The target was toxin ParE1/3/4 from Methylobacteriaceae.

Target sequence: MTIRTTRRANLDLIEIYMSGAVKFGNAHAEHYYAGLKTLLALLEERPQMARLRDEFVRPVRLYPYRAHVVAYIEQADGILIVRVLHGRQNWARHLT

Starting nanobody, numbered sequentially along the chain: EVQLVESGGGLVQPGGSLRLSCTTSTSVSSLLGIGWYRQAPGKQRELVASIRSDGKIIYADSMKGRFTISRDNARNTVFLEMNNLTTEDTAVYYCNAMYSENPDLIVFYWGQGTQVTVSS

This is the structural model for those sequences.
């Protein structure tokens, strides 16, 4: 089983880390990111924990993590992380 | 593996300036981000400045106006220009790179650090 990320998801992850470091300090950013990695590992083990949402341009699963939401899809041998966005963002605008 | 080599640290008087350099073993444009952190004795490591792969520059609020980060992609080098230094800027400055690497997703690489000491 494998966790893959899109290019956009990688930029989302860096933004989360850096904005957390600026606002709350590096120790907070490290802790937040470690918890996010733990969640991603759980989603890889149990990809159907979140229901498939088909109200967007493409079907996607959404799972919350603290202030953010992980958007992912199931693949034959794991998961693909499509985006990781703040919970207040317009998801239709970002899931294209 | 990404290797990072810092240089340019040293002893400087208050009000002085220094330029730090960080040379990478990998193309700077292939990294997700590269920049500078620092750690003063007894304190936690803190962000100073970083450049994302898409060109966005991020500074810690306390560094704005005094410090400038830049890069030279042809030489695989990132610079930190530090001006109007005070004793509170005394720290070890670390180059940091972020790279996408399975299975860890984002991997952080660190240099050995370069000491900056601001003292009369």
């Amino acid at each position: 089983m494998t966790i893959r990320t899109t290019r956009r998801a990688n930029l989302d992850l860096i933004e989360i880390y850096m904005s957390g470091a600026v606002k709350f300090g590096n120790a907070h950013a490290e802790h937040y990111y470690a918890g996010l990695k733990t969640l991603l590992a759980l989603l890889e083990e149990r990809p159907q924990m979140a229901r498939l949402r088909d109200e967007f341009v493409r079907p996607v699963r959404l799972y919350p993590y603290r202030a953010h939401v992980v958007a992912y899809i199931e693949q034959a041998d794991g998961i693909l992380i499509v985006r990781v966005l703040h919970g207040r963002q317009n998801w239709a605008r970002h899931l294209t | 593996e990404v290797q990072l080599v810092e240089s340019g640290g040293g002893l400087v008087q208050p009000g002085g300036s220094l330029r730090l350099s960080c040379t990478t073993s990998t193309s700077v444009s292939s990294l997700l981000g590269i920049g500078w952190y620092r750690q003063a004795p007894g304190k936690q490591r803190e962000l100073v400045a970083s450049i994302r792969s898409d060109g966005k520059i991020i500074y810690a609020d306390s560094m704005k106006g005094r410090f400038t980060i830049s890069r030279d992609n042809a030489r695989n080098t990132v610079f930190l220009e530090m001006n109007n230094l005070t004793t509170e800027d005394t720290a070890v400055y670390y180059c940091n790179a972020m790279y996408s690497e399975n299975p860890d997703l984002i991997v952080f690489y660190w240099g050995q650090g370069t000491q900056v000491t601001v003292s009369s």

All structures and binding outcomes here came from prediction, not measurement.

The first variant put arginine in place of the binder's Leu32, lysine in place of Tyr59 and tyrosine in place of Asp104. Leu32, in CDR1, had rested against the target's Asn10 and Ile14. Tyr59, in CDR2, had only grazed the target's Val22, and Asp104, in CDR3, its Tyr33 and Lys37. When these mutations were modeled, the complex was greatly destabilized, and the binder could not be placed reliably. A charge beside the nonpolar Ile14 may have been costly, but the three effects could not be separated.

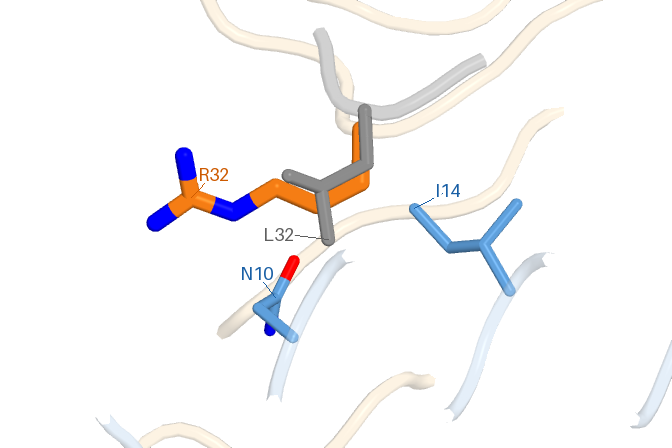
Arginine in place of Leu32 near the target's Asn10 and Ile14, with the old side chain gray, the new one orange and target residues blue. The close-ups each come from a single predicted structure, whose polar contacts are dashed; the description keeps to bonds found in a majority of the models.

The next variant had glutamate in place of Ser53 in CDR2, with leucine in place of Ile106 and valine in place of Phe108 in CDR3. On the target, Ser53 had brushed Leu11, Ile106 had contacted Leu13, Ile14 and Tyr33 (with a backbone hydrogen bond to the last), and Phe108 had lain against Tyr17 and Tyr33. I'd call this combination a loser for predicted binding. No dependable binding geometry emerged, though reshaping both hydrophobic residues may have weakened their hold around the target's Tyr33.

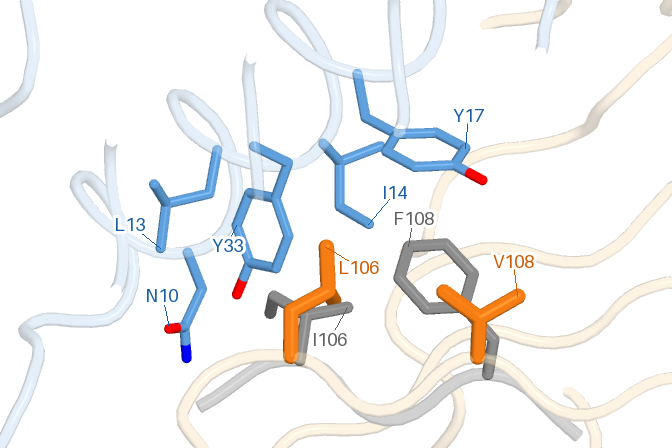
Leucine in place of Ile106 and valine in place of Phe108, with the target's Leu13, Ile14, Tyr17 and Tyr33.

Tyrosine in place of the binder's Ser53, at the edge of the target's Leu11, yielded a design predicted to grip less firmly than the baseline, still the starting nanobody. The ring made fuller contact with Leu11, so the contacts did not explain the loss.

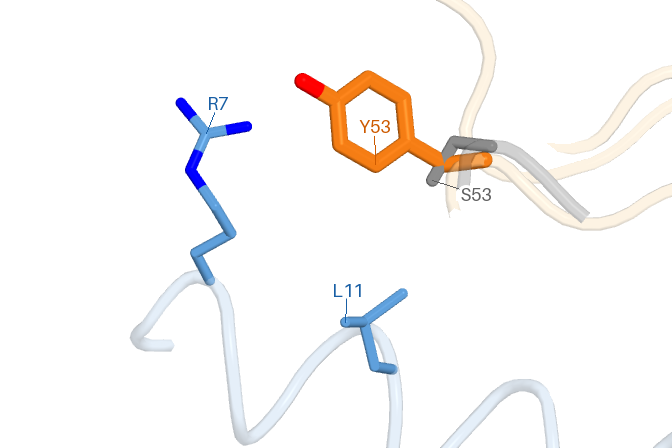
Tyrosine in place of Ser53, with the target's Arg7 and Leu11.

Threonine went in place of CDR3's Asn102, which had skimmed the target's Ile3. With this mutation, binding was expected to persist essentially unchanged. Threonine made no lasting contact, while the binder's framework Leu47 picked up the target's Ala21. The original contact had probably contributed little.

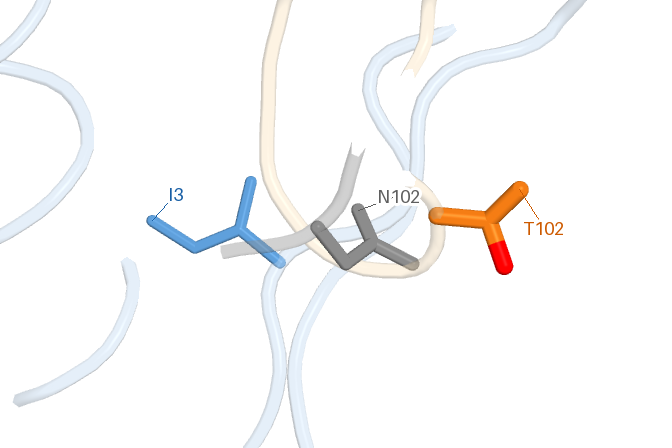
Threonine in place of Asn102, with the target's Ile3.

CDR1's Gly33 had no consistent contact with the target. Given asparagine in place of Gly33, the binder was predicted to bind better, and this variant became the baseline. Asn33 settled against the target's Ile14. The binder's Arg52 also gained the target's Leu11, and its Met98 traded the target's Met18 for Tyr17. Adding a modest side chain probably filled unused space beside Ile14.

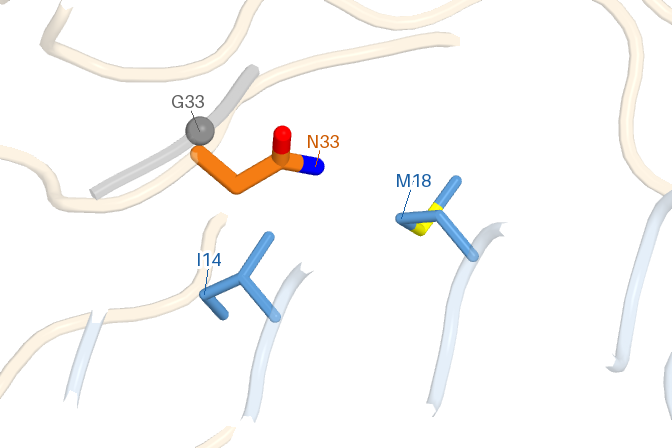
Asparagine in place of Gly33, with the target's Ile14 and Met18.

Next came glutamate in place of the binder's Asp104, which now lightly touched the target's Ile3 and Thr5. The verdict was about the same predicted binding. Glutamate held no steady contact, although its neighbor Leu105 reached the target's Leu40. The length of this acidic side chain seemed to matter little.

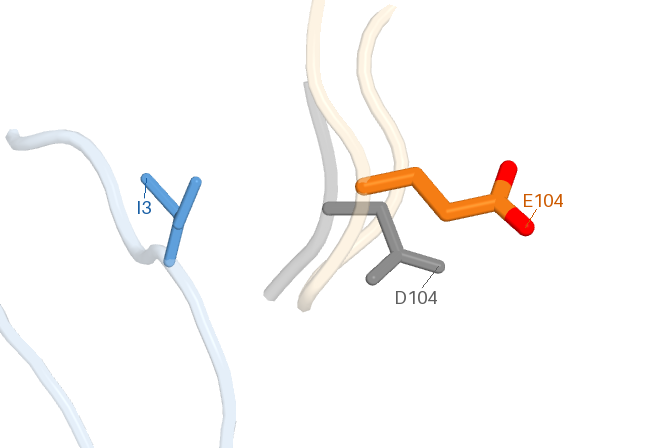
Glutamate in place of Asp104, with the target's Ile3.

CDR3's Met98 lay against the target's Ile14 and Tyr17. When leucine in place of Met98 was modeled, the complex was destabilized. Leucine lost Tyr17 and only just reached Ile14, though the binder's Ile106 gained contact with the target's Tyr33. The shorter, branched side chain probably could not follow this surface as flexible methionine did.

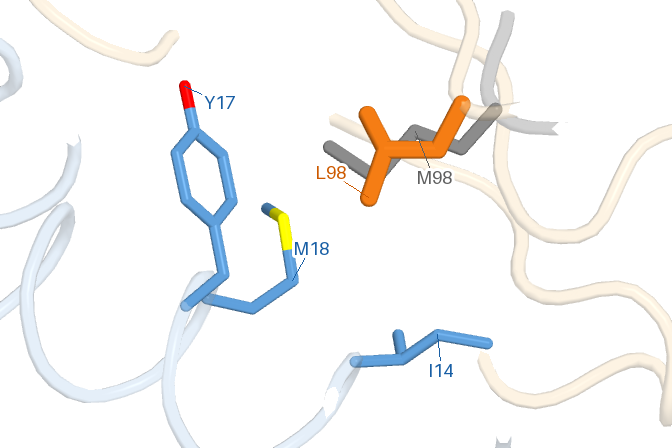
Leucine in place of Met98, with the target's Ile14, Tyr17 and Met18.

Arginine went in place of the binder's Phe108, whose ring met the target's Tyr17 and Tyr33. I'd call this mutation neutral for predicted binding. Arginine kept Tyr33, gave up Tyr17 and formed a salt bridge with the target's Glu30. The new charge pairing may have offset the lost aromatic contact.

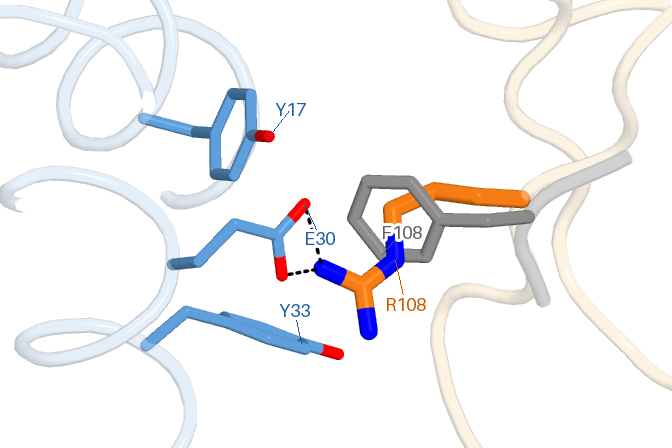
Arginine in place of Phe108, with the target's Tyr17, Glu30 and Tyr33.

Glutamate in place of the binder's Ser53, then loosely touching the target's Arg7 and Leu11, gave a design predicted to grip about as firmly as the baseline. Glu53 formed a salt bridge with Arg7, and the binder's Leu105 gained the target's Leu40. Salt bridges at an interface's edge often barely repay the cost of shedding water, which may have applied here.

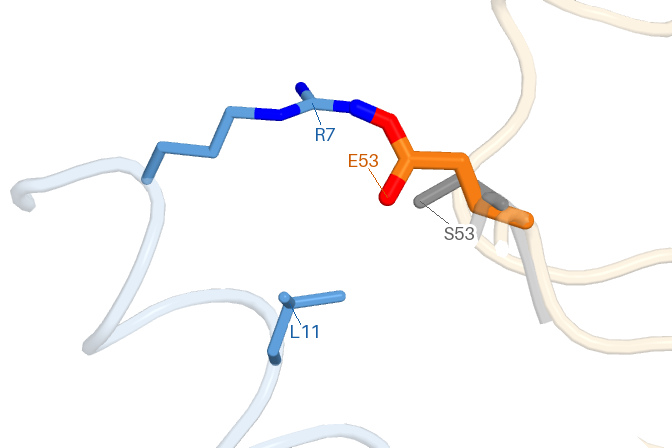
Glutamate in place of Ser53, with the target's Arg7 and Leu11.

Aspartate was put in place of CDR3's Pro103, which had leaned on the target's Arg4. With this mutation, binding was expected to strengthen greatly, and the variant became the baseline. Asp103 formed a backbone-to-backbone hydrogen bond with Thr5, in the target's N-terminal strand. The binder's Asp104 gained backbone hydrogen bonds to the target's Thr5 and Asn10, and Leu105 closed against Thr5, although Ile106 let go of the target's Leu13 and Ile14.

Proline restricts the backbone and has no amide hydrogen to donate, so removing it probably let the loop pair with the strand. That may have mattered more than the added charge, but no other replacement was tried.

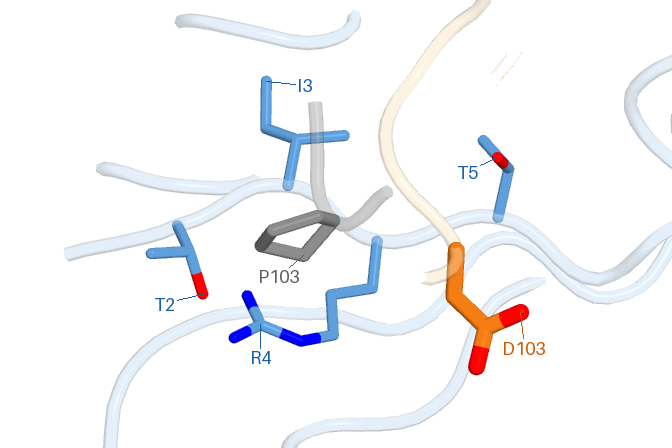
Aspartate in place of Pro103, with the target's Thr2, Ile3, Arg4 and Thr5.

The binder's Phe108 still spanned the target's Tyr17 and Tyr33. Given histidine in place of Phe108, the design was predicted to bind far worse. Histidine kept only Tyr17. The binder's Asp103 lost its backbone pairing with the target's Thr5 and touched Thr2, while Ile106 returned to the target's Leu13 and Ile14. Also lost were contact between binder Tyr37 and target Asn26, and a hydrogen bond between binder Ser53 and target Arg7. In this setting, reduced coverage of Tyr33 may have let CDR3 slip.

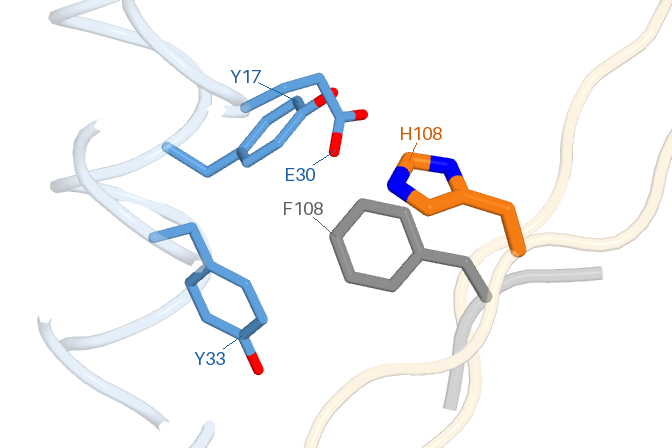
Histidine in place of Phe108, with the target's Tyr17, Glu30 and Tyr33.

Another variant had phenylalanine in place of the binder's Met98, which by then touched the target's Ile14, Tyr17 and Met18. The upshot was far worse predicted binding. The ring kept the same partners, but the binder's Asp104 and Ile106 lost backbone hydrogen bonds to the target's Asn10, and Leu105 left the target's Thr5. Ile106 did gain a backbone hydrogen bond to the target's Tyr33. The rigid ring probably displaced the rest of the loop.

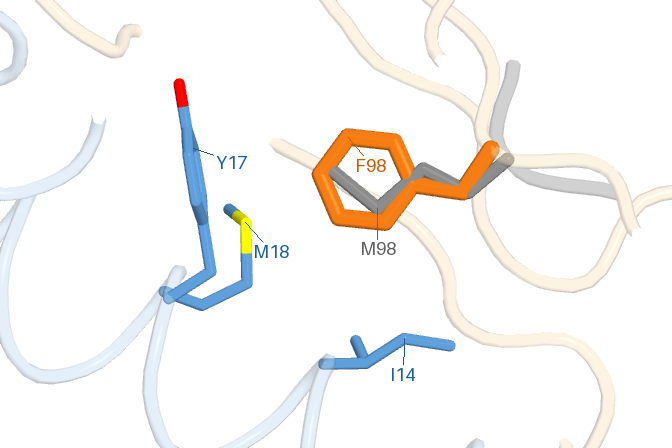
Phenylalanine in place of Met98, with the target's Ile14, Tyr17 and Met18.

Glutamate was tried again in place of the binder's Asp104, now linked by backbone hydrogen bonds to the target's Thr5 and Asn10. When this was modeled, the complex was essentially unaffected. Both bonds survived, as would be expected if they depended little on the side chain.

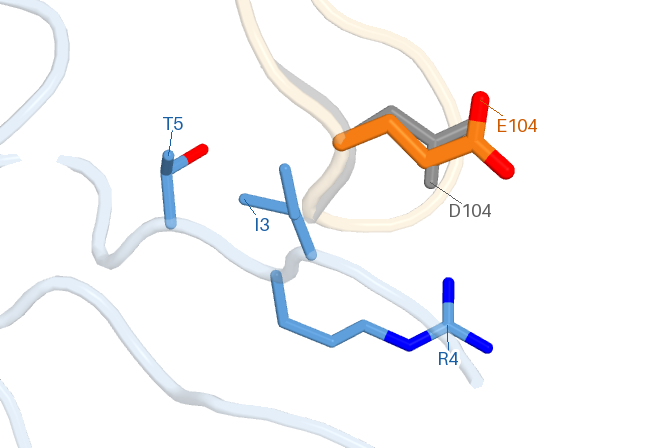
Glutamate in place of Asp104, with the target's Ile3, Arg4 and Thr5.

One variant combined isoleucine in place of Leu32 with two CDR2 mutations, lysine in place of Arg52 and valine in place of Ile58. On the target, Leu32 had touched Asn10 and Ile14, Ile58 had touched Met18, and Arg52 had lain along Leu11 and Ile14 while forming a salt bridge with Glu15. I'd count the trio a loss for predicted binding. Ile32 retained only Ile14, Lys52 only the salt bridge, and Val58 merely grazed the target's Val22. The binder's Ile106 regained Ile14, but its Ser53 and Lys56 lost their bonds to the target's Arg7 and Glu15, respectively. Together, these conservative mutations seemed to loosen the fit along the helix.

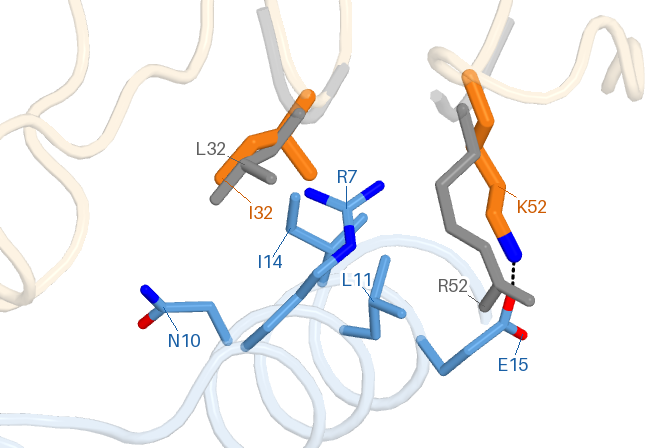
Isoleucine in place of Leu32 and lysine in place of Arg52, with the target's Asn10, Leu11, Ile14 and Glu15.

On its own, isoleucine in place of the binder's Leu32, over the target's Asn10 and Ile14, yielded a weaker predicted grip than the baseline. Both contacts remained, but the binder's Arg52, Ser53 and Asp104 lost their links to the target's Ile14, Arg7 and Asn10, respectively. Branching closer to the backbone may have nudged the neighboring loops out of position.

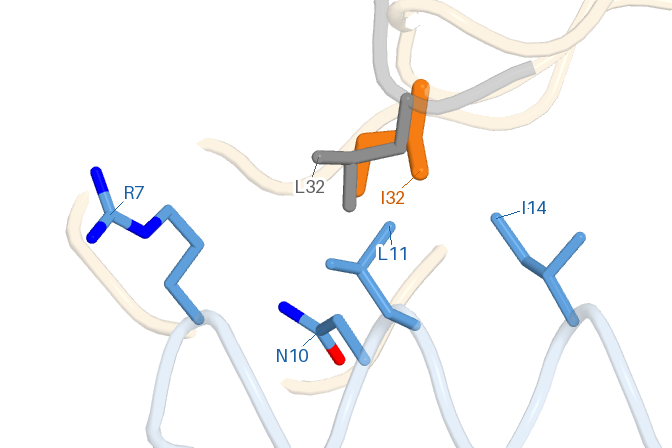
Isoleucine in place of Leu32, with the target's Arg7, Asn10, Leu11 and Ile14.

Tryptophan went in place of the binder's Ile106, which touched the target's Asn10 and Tyr33 and made a backbone hydrogen bond to Asn10. With this mutation, binding was expected to stay about the same. Tryptophan kept those contacts, reached the target's Ile14 and Tyr17, and hydrogen-bonded to Tyr33. The binder's Asp103 added a backbone hydrogen bond to the target's Thr5, but Phe108 lost Tyr33. The two large rings may have competed for one surface.

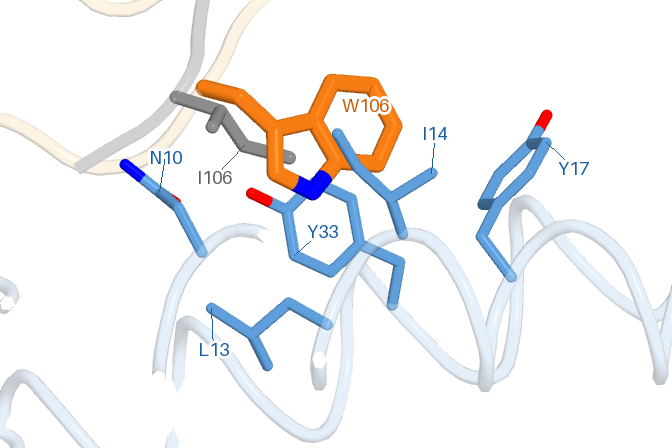
Tryptophan in place of Ile106, with the target's Asn10, Ile14, Tyr17 and Tyr33.

The next variant combined glutamate in place of the binder's Asp104, tryptophan in place of Ile106 and histidine in place of Phe108. On the target, Asp104 had bonded to Thr5 and Asn10, Ile106 had met Asn10 and Tyr33, and Phe108 had covered Tyr17 and Tyr33. Given all three, the binder was predicted to bind better, and it became the baseline. Trp106 made the same broad contacts as before, while His108 rested on Tyr17 and hydrogen-bonded to both it and the target's Glu30. Glu104 kept only the Asn10 bond. The binder's Leu105 gained the target's Ile3, and its Arg52 came near the like-charged target Arg8.

Singly, these mutations had been neutral or, for histidine, strongly harmful in the predictions. Tryptophan may have taken over Tyr33, freeing the smaller histidine for polar contacts, but that pair was never tested without Glu104.

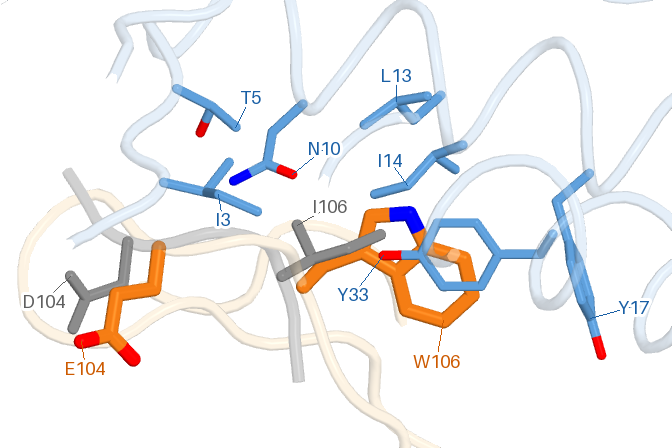
Tryptophan in place of Ile106 and glutamate in place of Asp104, with the target's Thr5, Asn10, Ile14, Tyr17 and Tyr33.

Asparagine went in place of CDR2's Lys56, which had formed a salt bridge with the target's Glu15. The result was about the same predicted binding, so the baseline stood. Asn56 made no stable contact. The bridge was probably dispensable because the binder's Arg52 also paired with Glu15.

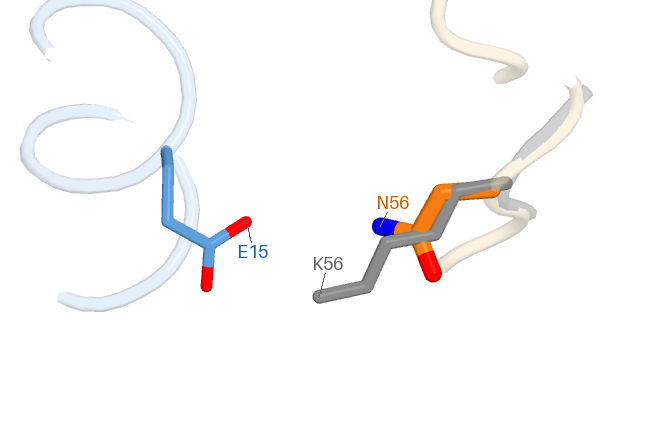
Asparagine in place of Lys56, with the target's Glu15.

The best design carried Asn33, Asp103, Glu104, Trp106 and His108. It had a confidently modeled interface and was predicted to bind far better than the starting nanobody.

Final sequence: EVQLVESGGGLVQPGGSLRLSCTTSTSVSSLLNIGWYRQAPGKQRELVASIRSDGKIIYADSMKGRFTISRDNARNTVFLEMNNLTTEDTAVYYCNAMYSENDELWVHYWGQGTQVTVSS

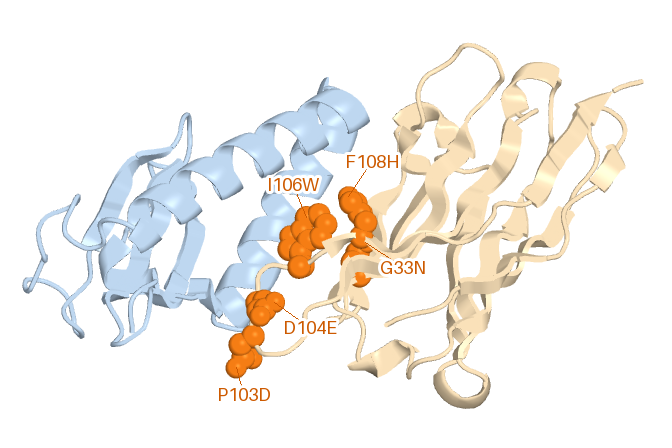
The final complex, with the target pale blue, the binder pale orange and side chains that differ from the start shown as orange spheres.

The predictions favored a binder that fitted closely around the target's Ile14 and paired with its N-terminal strand. Around Ile14, they favored leucine at binder position 32, asparagine over glycine at 33, and flexible methionine at 98, which also reached the target's Tyr17 and Met18. The binder's Arg52 and Ile58 extended this surface to the target's Glu15 and Met18, though neither was tested alone. At the strand, the largest predicted gain came from aspartate at binder position 103, with its backbone bonded to the target's Thr5. Either acidic residue served at 104, and Leu105 supplied nonpolar contact. Around the target's Tyr17, Glu30 and Tyr33, the favored arrangement was a large tryptophan at binder position 106 with a smaller, polar histidine at 108, alongside Glu104.

In the binder, the predictions argued against proline at 103, leucine or phenylalanine at 98, isoleucine at 32, tyrosine at 53, and histidine at 108 without its companion mutations. Salt bridges gained at 53 and 108 or lost at 56 made little predicted difference, so shape and backbone pairing appeared to count for more than added charge.